A phenylalanine on a β-strand, with a tryptophan next in the chain and an arginine on a neighbouring strand, marks the binding site on this target, a bacterial lipocalin-like domain-containing protein. The binder is a helical minibinder of 67 residues. Structures and the effects of sequence changes are all computed, not measured.

Target: MKKWFLVCLIFVTPLALADGHGDLGLEKRQPDAPMNVTSVVLGEDVTSVSAEGDMEGYGKVYVTYHLSYNAARTGGTVDGQGRGFTPDGYASGRFQGFWELVDGVVVMRNVVNITDNTMNLDVIKFNPLTRELVVQAYILK

Starting binder: DIVSLFIKVVSLMQMLQNGSDPEKIEEAIEKFEEEVEEARENDPSMTEEDYENVMFFVKGFRDPLKQ

Modelled complex:
């Protein structure tokens, strides 16, 4: 049995310009951020995934996602925290959302509250076979 | 608009965390889903990706084993 794997997720920008403006979705907070997964801790009720990487505007970021399981164990809730560090200071975020398994990839969608009073929608794709984890951050406020 | 819908997602999550009356939570989820569908039909700025992202949260709220 061969598994599909996502290789090179480049994205087609959806700047479909049929028009002036009616087709635009949420604006990106920063470019997509590939992250290095530093641990995957399996628990009976929760799997915790920690990662680190650079995110424009936040500096060096450390994040932990706590994934709770639904009955089918193919999805559930997410909560967690992230911290970003720059020479001039730091930022902190707390988030909550949901996850599901889509073609072997863990997809999370989290609403993130940042200590500077901004908010993002984060879409995270984590491939457990390759350890690739990418954060796509969109502006909410 | 889509931003206001995601702000309401945050409010719904807080209702669940605060242990609000289950009947009020269910009513709020139903009302929210109606707003999302209305926006999908009537708000030309809402993309298919926006709709999918918001409906992902609606699905999550309705899974009784998650909430």
């Amino acid at each position: 049995m061969k598994k599909w794997f996502l290789v090179c997720l480049i994205f087609v920008t959806p700047l479909a310009l049929a028009d002036g403006h009616g087709d635009l979705g949420l604006e990106k907070r920063q470019p997509d951020a590939p992250m290095n997964v530093t641990s995957v801790v399996l628990g009976e009720d929760v799997t915790s995934v920690s990662a680190e990487g650079d995110m424009e505007g936040y500096g060096k970021v450390y994040v932990t996602y706590h994934l709770s399981y639904n009955a089918a164990r193919t999805g559930g809730t997410v909560d967690g925290q992230g911290r970003g560090f720059t020479p001039d200071g730091y930022a902190s975020g707390r988030f909550q959302g949901f996850w599901e398994l889509v073609d072997g990839v863990v997809v999370m969608r989290n609403v993130v509250n940042i200590t500077d009073n901004t908010m993002n929608l984060d879409v995270i794709k984590f491939n457990p076979l390759t350890r690739e984890l990418v954060v796509q951050a969109y502006i909410l406020k | 608009d889509i931003v206001s819908l995601f702000i309401k997602v945050v409010s719904l999550m807080q209702m669940l965390q605060n242990g609000s009356d289950p009947e009020k939570i269910e009513e709020a989820i139903e009302k929210f889903e109606e707003e999302v569908e209305e926006a999908r039909e009537n708000d030309p700025s809402m993309t298919e990706e926006d709709y999918e992202n918001v409906m992902f949260f609606v699905k999550g709220f309705r899974d009784p084993l998650k909430q």

At the start, the binder's first helix lays Phe6, Val10 and Met13 against the target. Its third helix brings Phe56, Phe57 and Phe61 to the target's Phe98, and Asn53 to the target's Arg109. Each round alters the best design so far, called the baseline.

## Round 1: M13F

With M13F, the binder likely ranks far above the baseline. Met13 rests on the target's Gln96 and Gly97. Phenylalanine keeps that footing and extends to Phe98 and Val111, while binder Val9 replaces Phe57 against Val111. Glycine has no side chain, so a flat ring probably covers this stretch of strand especially well. The swap is carried forward.

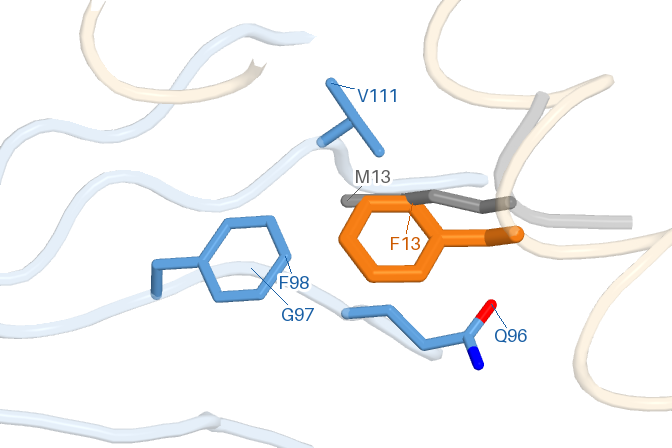
M13F beside the target's Gln96, Gly97, Phe98 and Val111, with the old side chain gray, the new one orange and target residues blue. Dashes in these pictures mark polar contacts in a single prediction; the text counts only contacts that most of the models share.

## Round 2: Q67K

For Q67K, the predicted verdict is neutral for binding. Neither glutamine nor lysine at the binder's tail holds a steady contact. Elsewhere, binder Glu49 gains a hydrogen bond to the backbone of target Asp23, without evident benefit. The baseline stands.

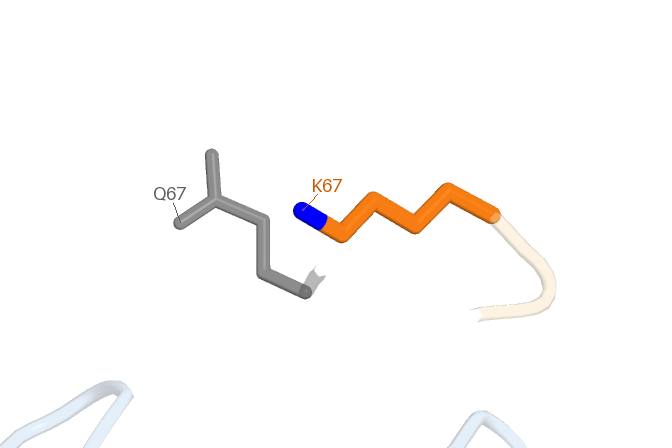
Q67K, with the old binder laid onto the new pose and no target residue close enough to draw.

## Round 3: Q67R

The Q67R change seems to do little to predicted binding. Arginine finds no lasting partner either, which suggests that positive charge here has nothing to act on. Gln67 stays.

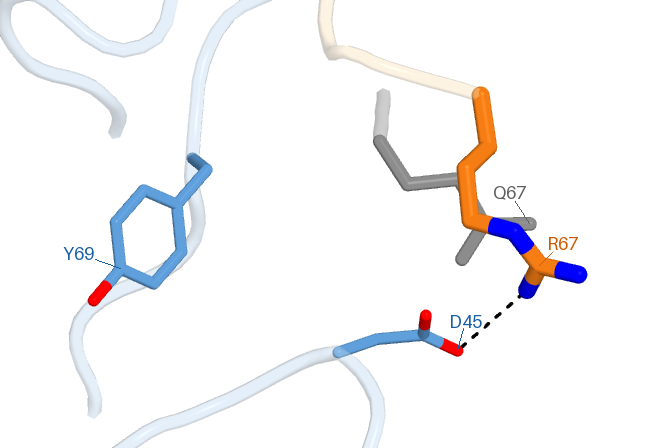
Q67R with the target's Asp45 and Tyr69.

## Round 4: E49D/F61M

Following E49D/F61M, the binder is predicted to bind far more weakly, and its position on the target becomes uncertain. In the baseline, Glu49 lies against target Asp23 and Leu24, despite sharing the aspartate's charge, and Phe61 touches Phe98. Aspartate shortens the reach without removing the repulsion, and methionine gives up the ring. Either could be responsible, and both are dropped.

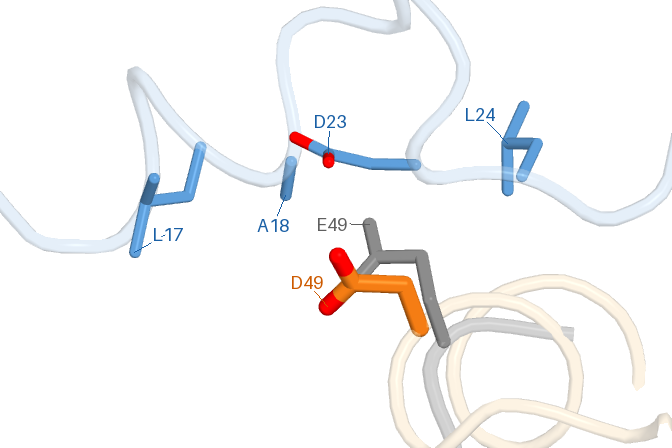
E49D with the target's Leu17, Ala18, Asp23 and Leu24.

## Round 5: I7Q/N53D/D63E

There is reason to expect that I7Q/N53D/D63E makes binding weaker. Gln7 trades isoleucine's packing on target Leu140 for a hydrogen bond to its backbone. Asp53 forms a salt bridge with Arg109 but loses asparagine's packing on that residue and Leu24. Position 63 only grazes Asn70 in either form. The polar gains may not repay the lost packing, although the swaps cannot be judged separately. None is kept.

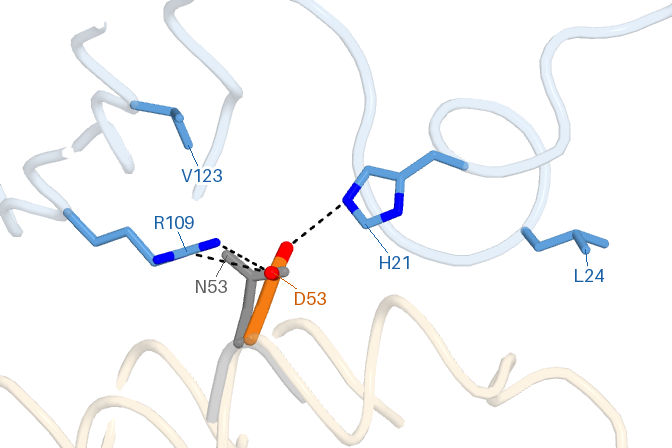
N53D with the target's His21, Leu24, Arg109 and Val123.

## Round 6: F57I

With F57I, the binder likely falls far below the baseline, with no reliable pose. Phe57 sits among the target's Phe98, Arg109 and Leu121. Isoleucine is also hydrophobic, but shorter and branched near the backbone, so it probably cannot span the same space. Phe57 is retained.

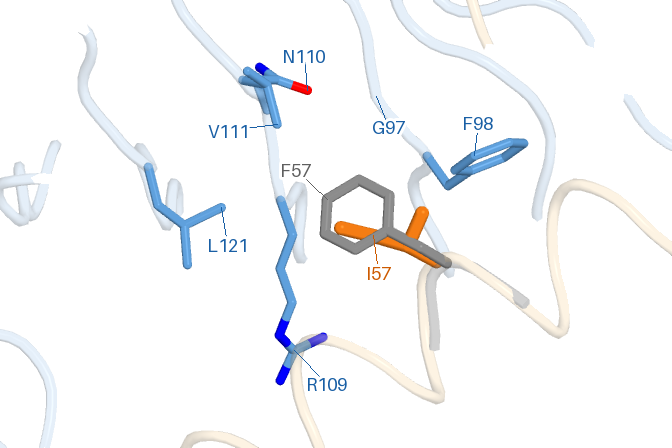
F57I among target residues including Phe98, Arg109, Val111 and Leu121.

## Round 7: N53D/F57Y

N53D/F57Y is judged strongly destabilizing for predicted binding, and the complex is no longer well defined. Asp53 was compatible with a docked binder in round 5, so suspicion falls on tyrosine, whose hydroxyl may be hard to accommodate near target Phe98 and Leu121. That swap is not tested alone, however. The pair is discarded.

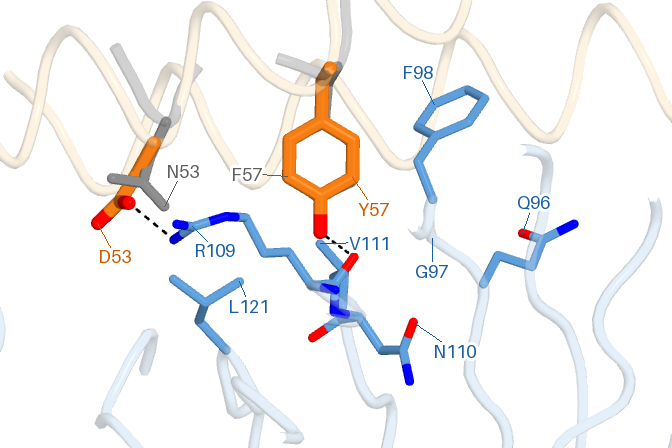
N53D/F57Y with target residues including Phe98, Arg109, Val111 and Leu121.

## Round 8: F56W

The F56W change seems to leave predicted binding about where it was. Tryptophan keeps phenylalanine's contacts with target Phe98, Trp99, Glu100 and Arg109, reaches Val107, and hydrogen-bonds to the Phe98 backbone. Binder Phe57 also picks up Asn110 and Val111. The larger ring evidently fits, but the contacts do not explain why it brings no gain. Phe56 stays.

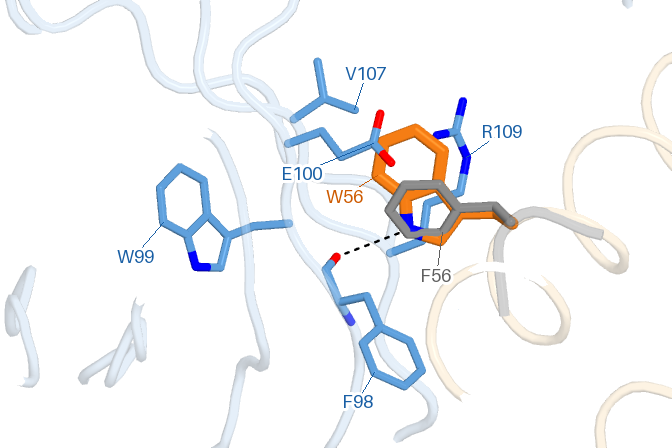
F56W with the target's Phe98, Trp99, Glu100, Val107 and Arg109.

## Round 9: F6V/G60V

Following F6V/G60V, the binder is expected to hold the target much more weakly, and it cannot be placed with confidence. Phe6 covers the target's Leu26, Leu121 and Leu140, a patch that valine is probably too small to fill. Gly60 just brushes Phe98, so a side chain there might crowd the interface. Either effect could contribute, and the baseline is unchanged.

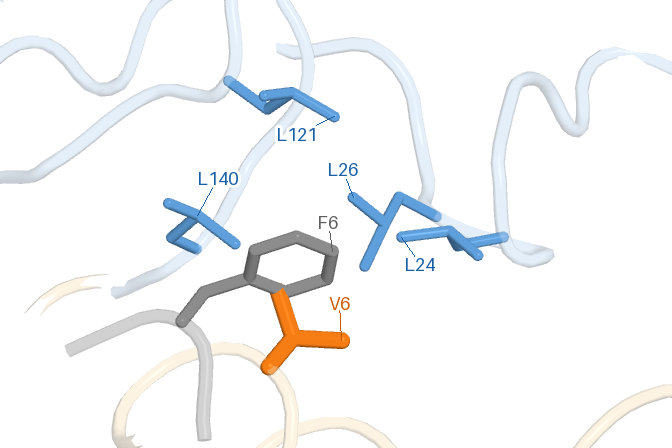
F6V with the target's Leu24, Leu26, Leu121 and Leu140.

## Round 10: I2W/F61E/Q67M

There is reason to expect that I2W/F61E/Q67M makes binding far weaker, and no dependable pose emerges. Ile2 only skims target Leu26, and Gln67 has no steady partner. Replacing the ring against Phe98 with charged glutamate is the most plausible cause, though the bulky tryptophan could also interfere. All three are set aside.

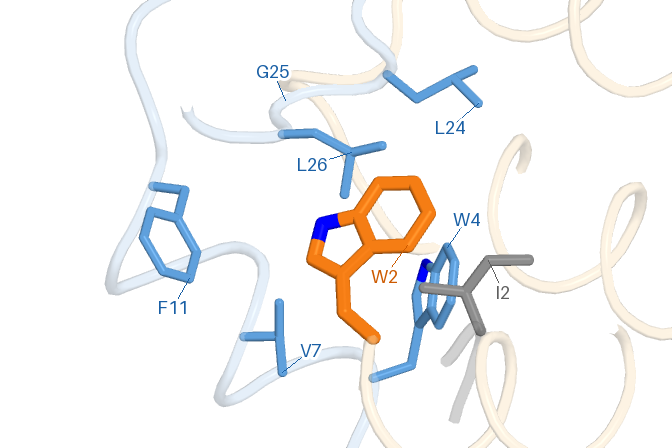
I2W with target residues including Leu24, Gly25 and Leu26.

## Round 11: F61L

With F61L, the binder likely ranks far below the baseline and lacks a settled position. This single swap shows how much Phe61 matters, although its only partner is target Phe98. Leucine preserves hydrophobicity, so the ring's shape or aromatic character appears necessary. That would also fit the results with methionine and glutamate. Phe61 remains.

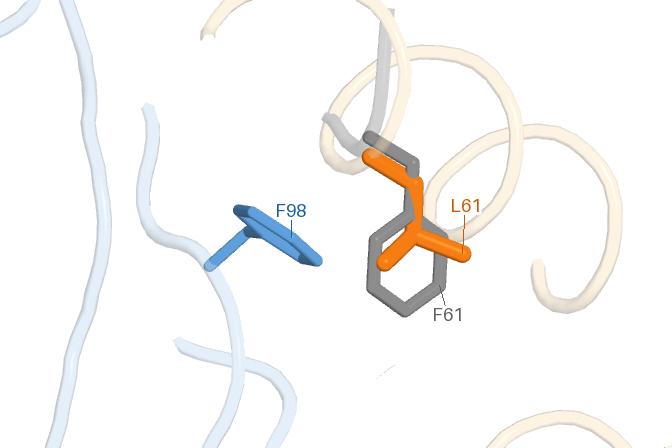
F61L beside the target's Phe98.

## Round 12: F13L/E49I/F57Y

For F13L/E49I/F57Y, the predicted verdict is a large loss of binding, with the docking left unresolved. Leu13 removes the ring over target Gly97, Ile49 removes the like charge beside Asp23, and Tyr57 again adds a hydroxyl to a largely hydrophobic spot. Any benefit from relieving the repulsion is hidden in the combination, which is not kept.

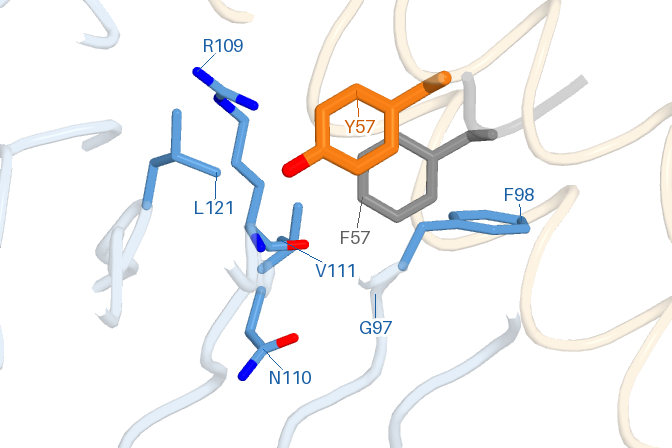
F57Y with target residues including Phe98, Arg109, Val111 and Leu121.

## Round 13: V3P

The V3P change seems to help predicted binding. Val3 touches target Leu140, whereas proline touches Leu26 as well. Contacts shift elsewhere too: binder Ile7 gains Met119 and Lys141, and Phe57 regains Val111, while Val10 leaves Met119 and Phe13 leaves Val111. Proline is well tolerated in a helix's first turn, and here it may seat the helix more favorably. Pro3 joins the baseline.

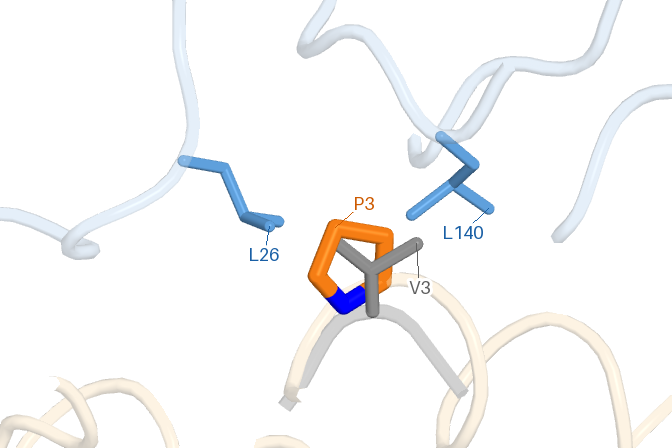
V3P with the target's Leu26 and Leu140.

## Round 14: P3V/I7L

Following P3V/I7L, the binder is predicted to bind more weakly. Restoring valine gives up the contact with target Leu26 and reverses the shifts at binder Val10, Phe13 and Phe57. Leu7 loses Lys141 and only brushes Met119 and Leu140. Undoing the proline could account for the decline by itself, so leucine's share is unknown. Pro3 and Ile7 stay.

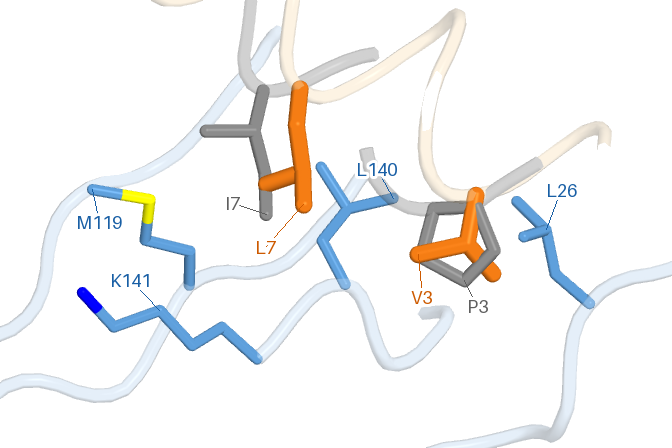
P3V/I7L with the target's Leu26, Met119, Leu140 and Lys141.

## Round 15: I2V/V10S/Q17N

There is reason to expect that I2V/V10S/Q17N makes binding stronger. Ser10 exchanges valine's packing on target Val111 for a hydrogen bond to Asn113. Asn17 hydrogen-bonds to Gln96, which the longer glutamine hardly reached. Position 2 remains marginal against Leu26. Short polar side chains meeting the target's amides offer a plausible explanation, though no single swap can take credit. All three are carried forward.

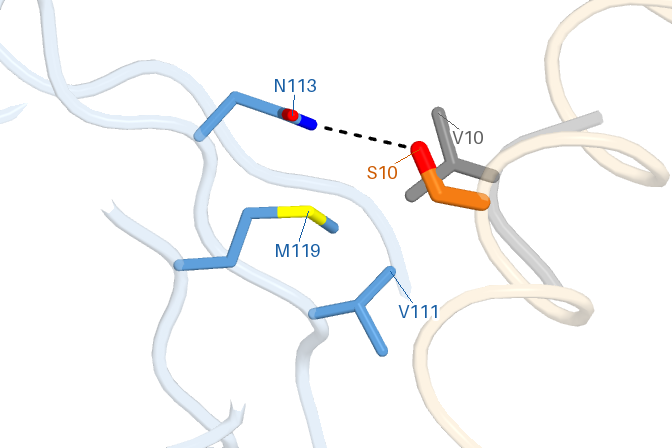
V10S with the target's Val111, Asn113 and Met119.

## Round 16: F57D

With F57D, the binder likely ranks far below the baseline. Aspartate keeps contact with target Phe98 but loses Arg109, Asn110 and Leu121, and forms no salt bridge with the arginine. Together with the isoleucine and tyrosine variants, this suggests a space suited to a nonpolar ring of phenylalanine's size. Phe57 is kept.

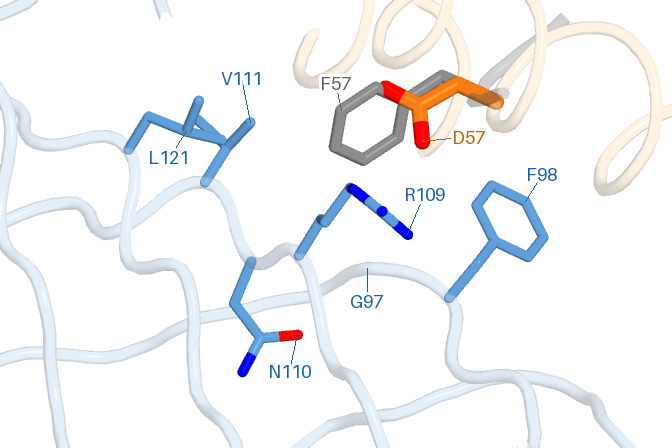
F57D with target residues including Phe98, Arg109, Asn110 and Leu121.

## Round 17: F32L/P64T

F32L/P64T is judged stabilizing for predicted binding. Position 32, in the second helix, has no steady target contact before or after. Thr64 lightly touches target Thr77 and Phe98, where proline made no lasting contact, and binder Ser10 now also rests on Val111. These small changes do not clearly explain the gain, which might instead reflect the binder's own folding. Both swaps are kept.

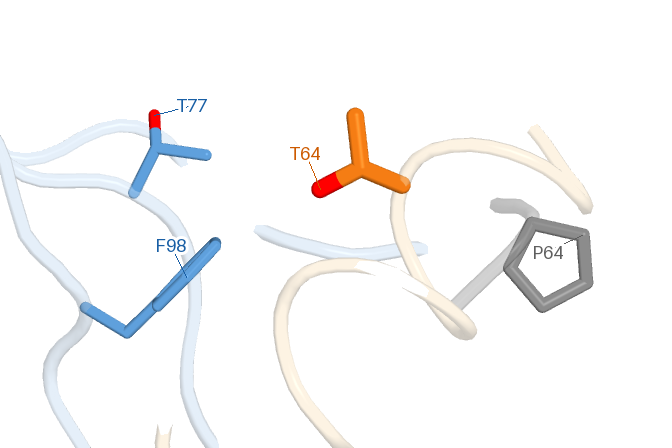
P64T with the target's Thr77 and Phe98, the old binder laid onto the new pose.

## What the target favors

The best design overall is that of round 17, carrying I2V/V3P/V10S/M13F/Q17N/F32L/P64T. It is predicted to bind far better than the start, through a confidently modelled interface.

Final binder: DVPSLFIKVSSLFQMLNNGSDPEKIEEAIEKLEEEVEEARENDPSMTEEDYENVMFFVKGFRDTLKQ

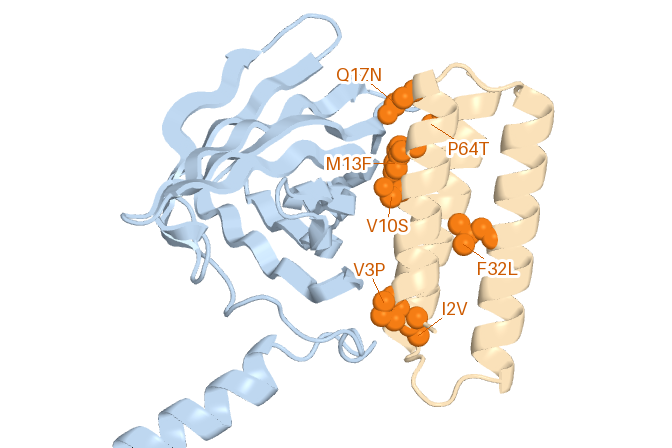
The final complex, with the target pale blue, the binder pale orange and side chains that differ from the start as orange spheres.

The predictions favor a cluster of aromatic rings around the target's Phe98, supplied by binder positions 13, 56, 57 and 61. Phenylalanine suits them all, and tryptophan serves about equally at 56. On the target's leucine patch, they favor proline at binder position 3, with Phe6 and Ile7 alongside, although those two are changed only in combinations.

Around this core, the preferred design uses short, neutral hydrogen-bonding side chains: binder Ser10 to target Asn113, Asn17 to Gln96, and Asn53 to Arg109. Positive charge at position 67 adds nothing evident. The predictions argue most clearly against giving up the rings at 57 and 61, even for other hydrophobic residues, and more tentatively against tyrosine at 57 or trading established packing for a salt bridge.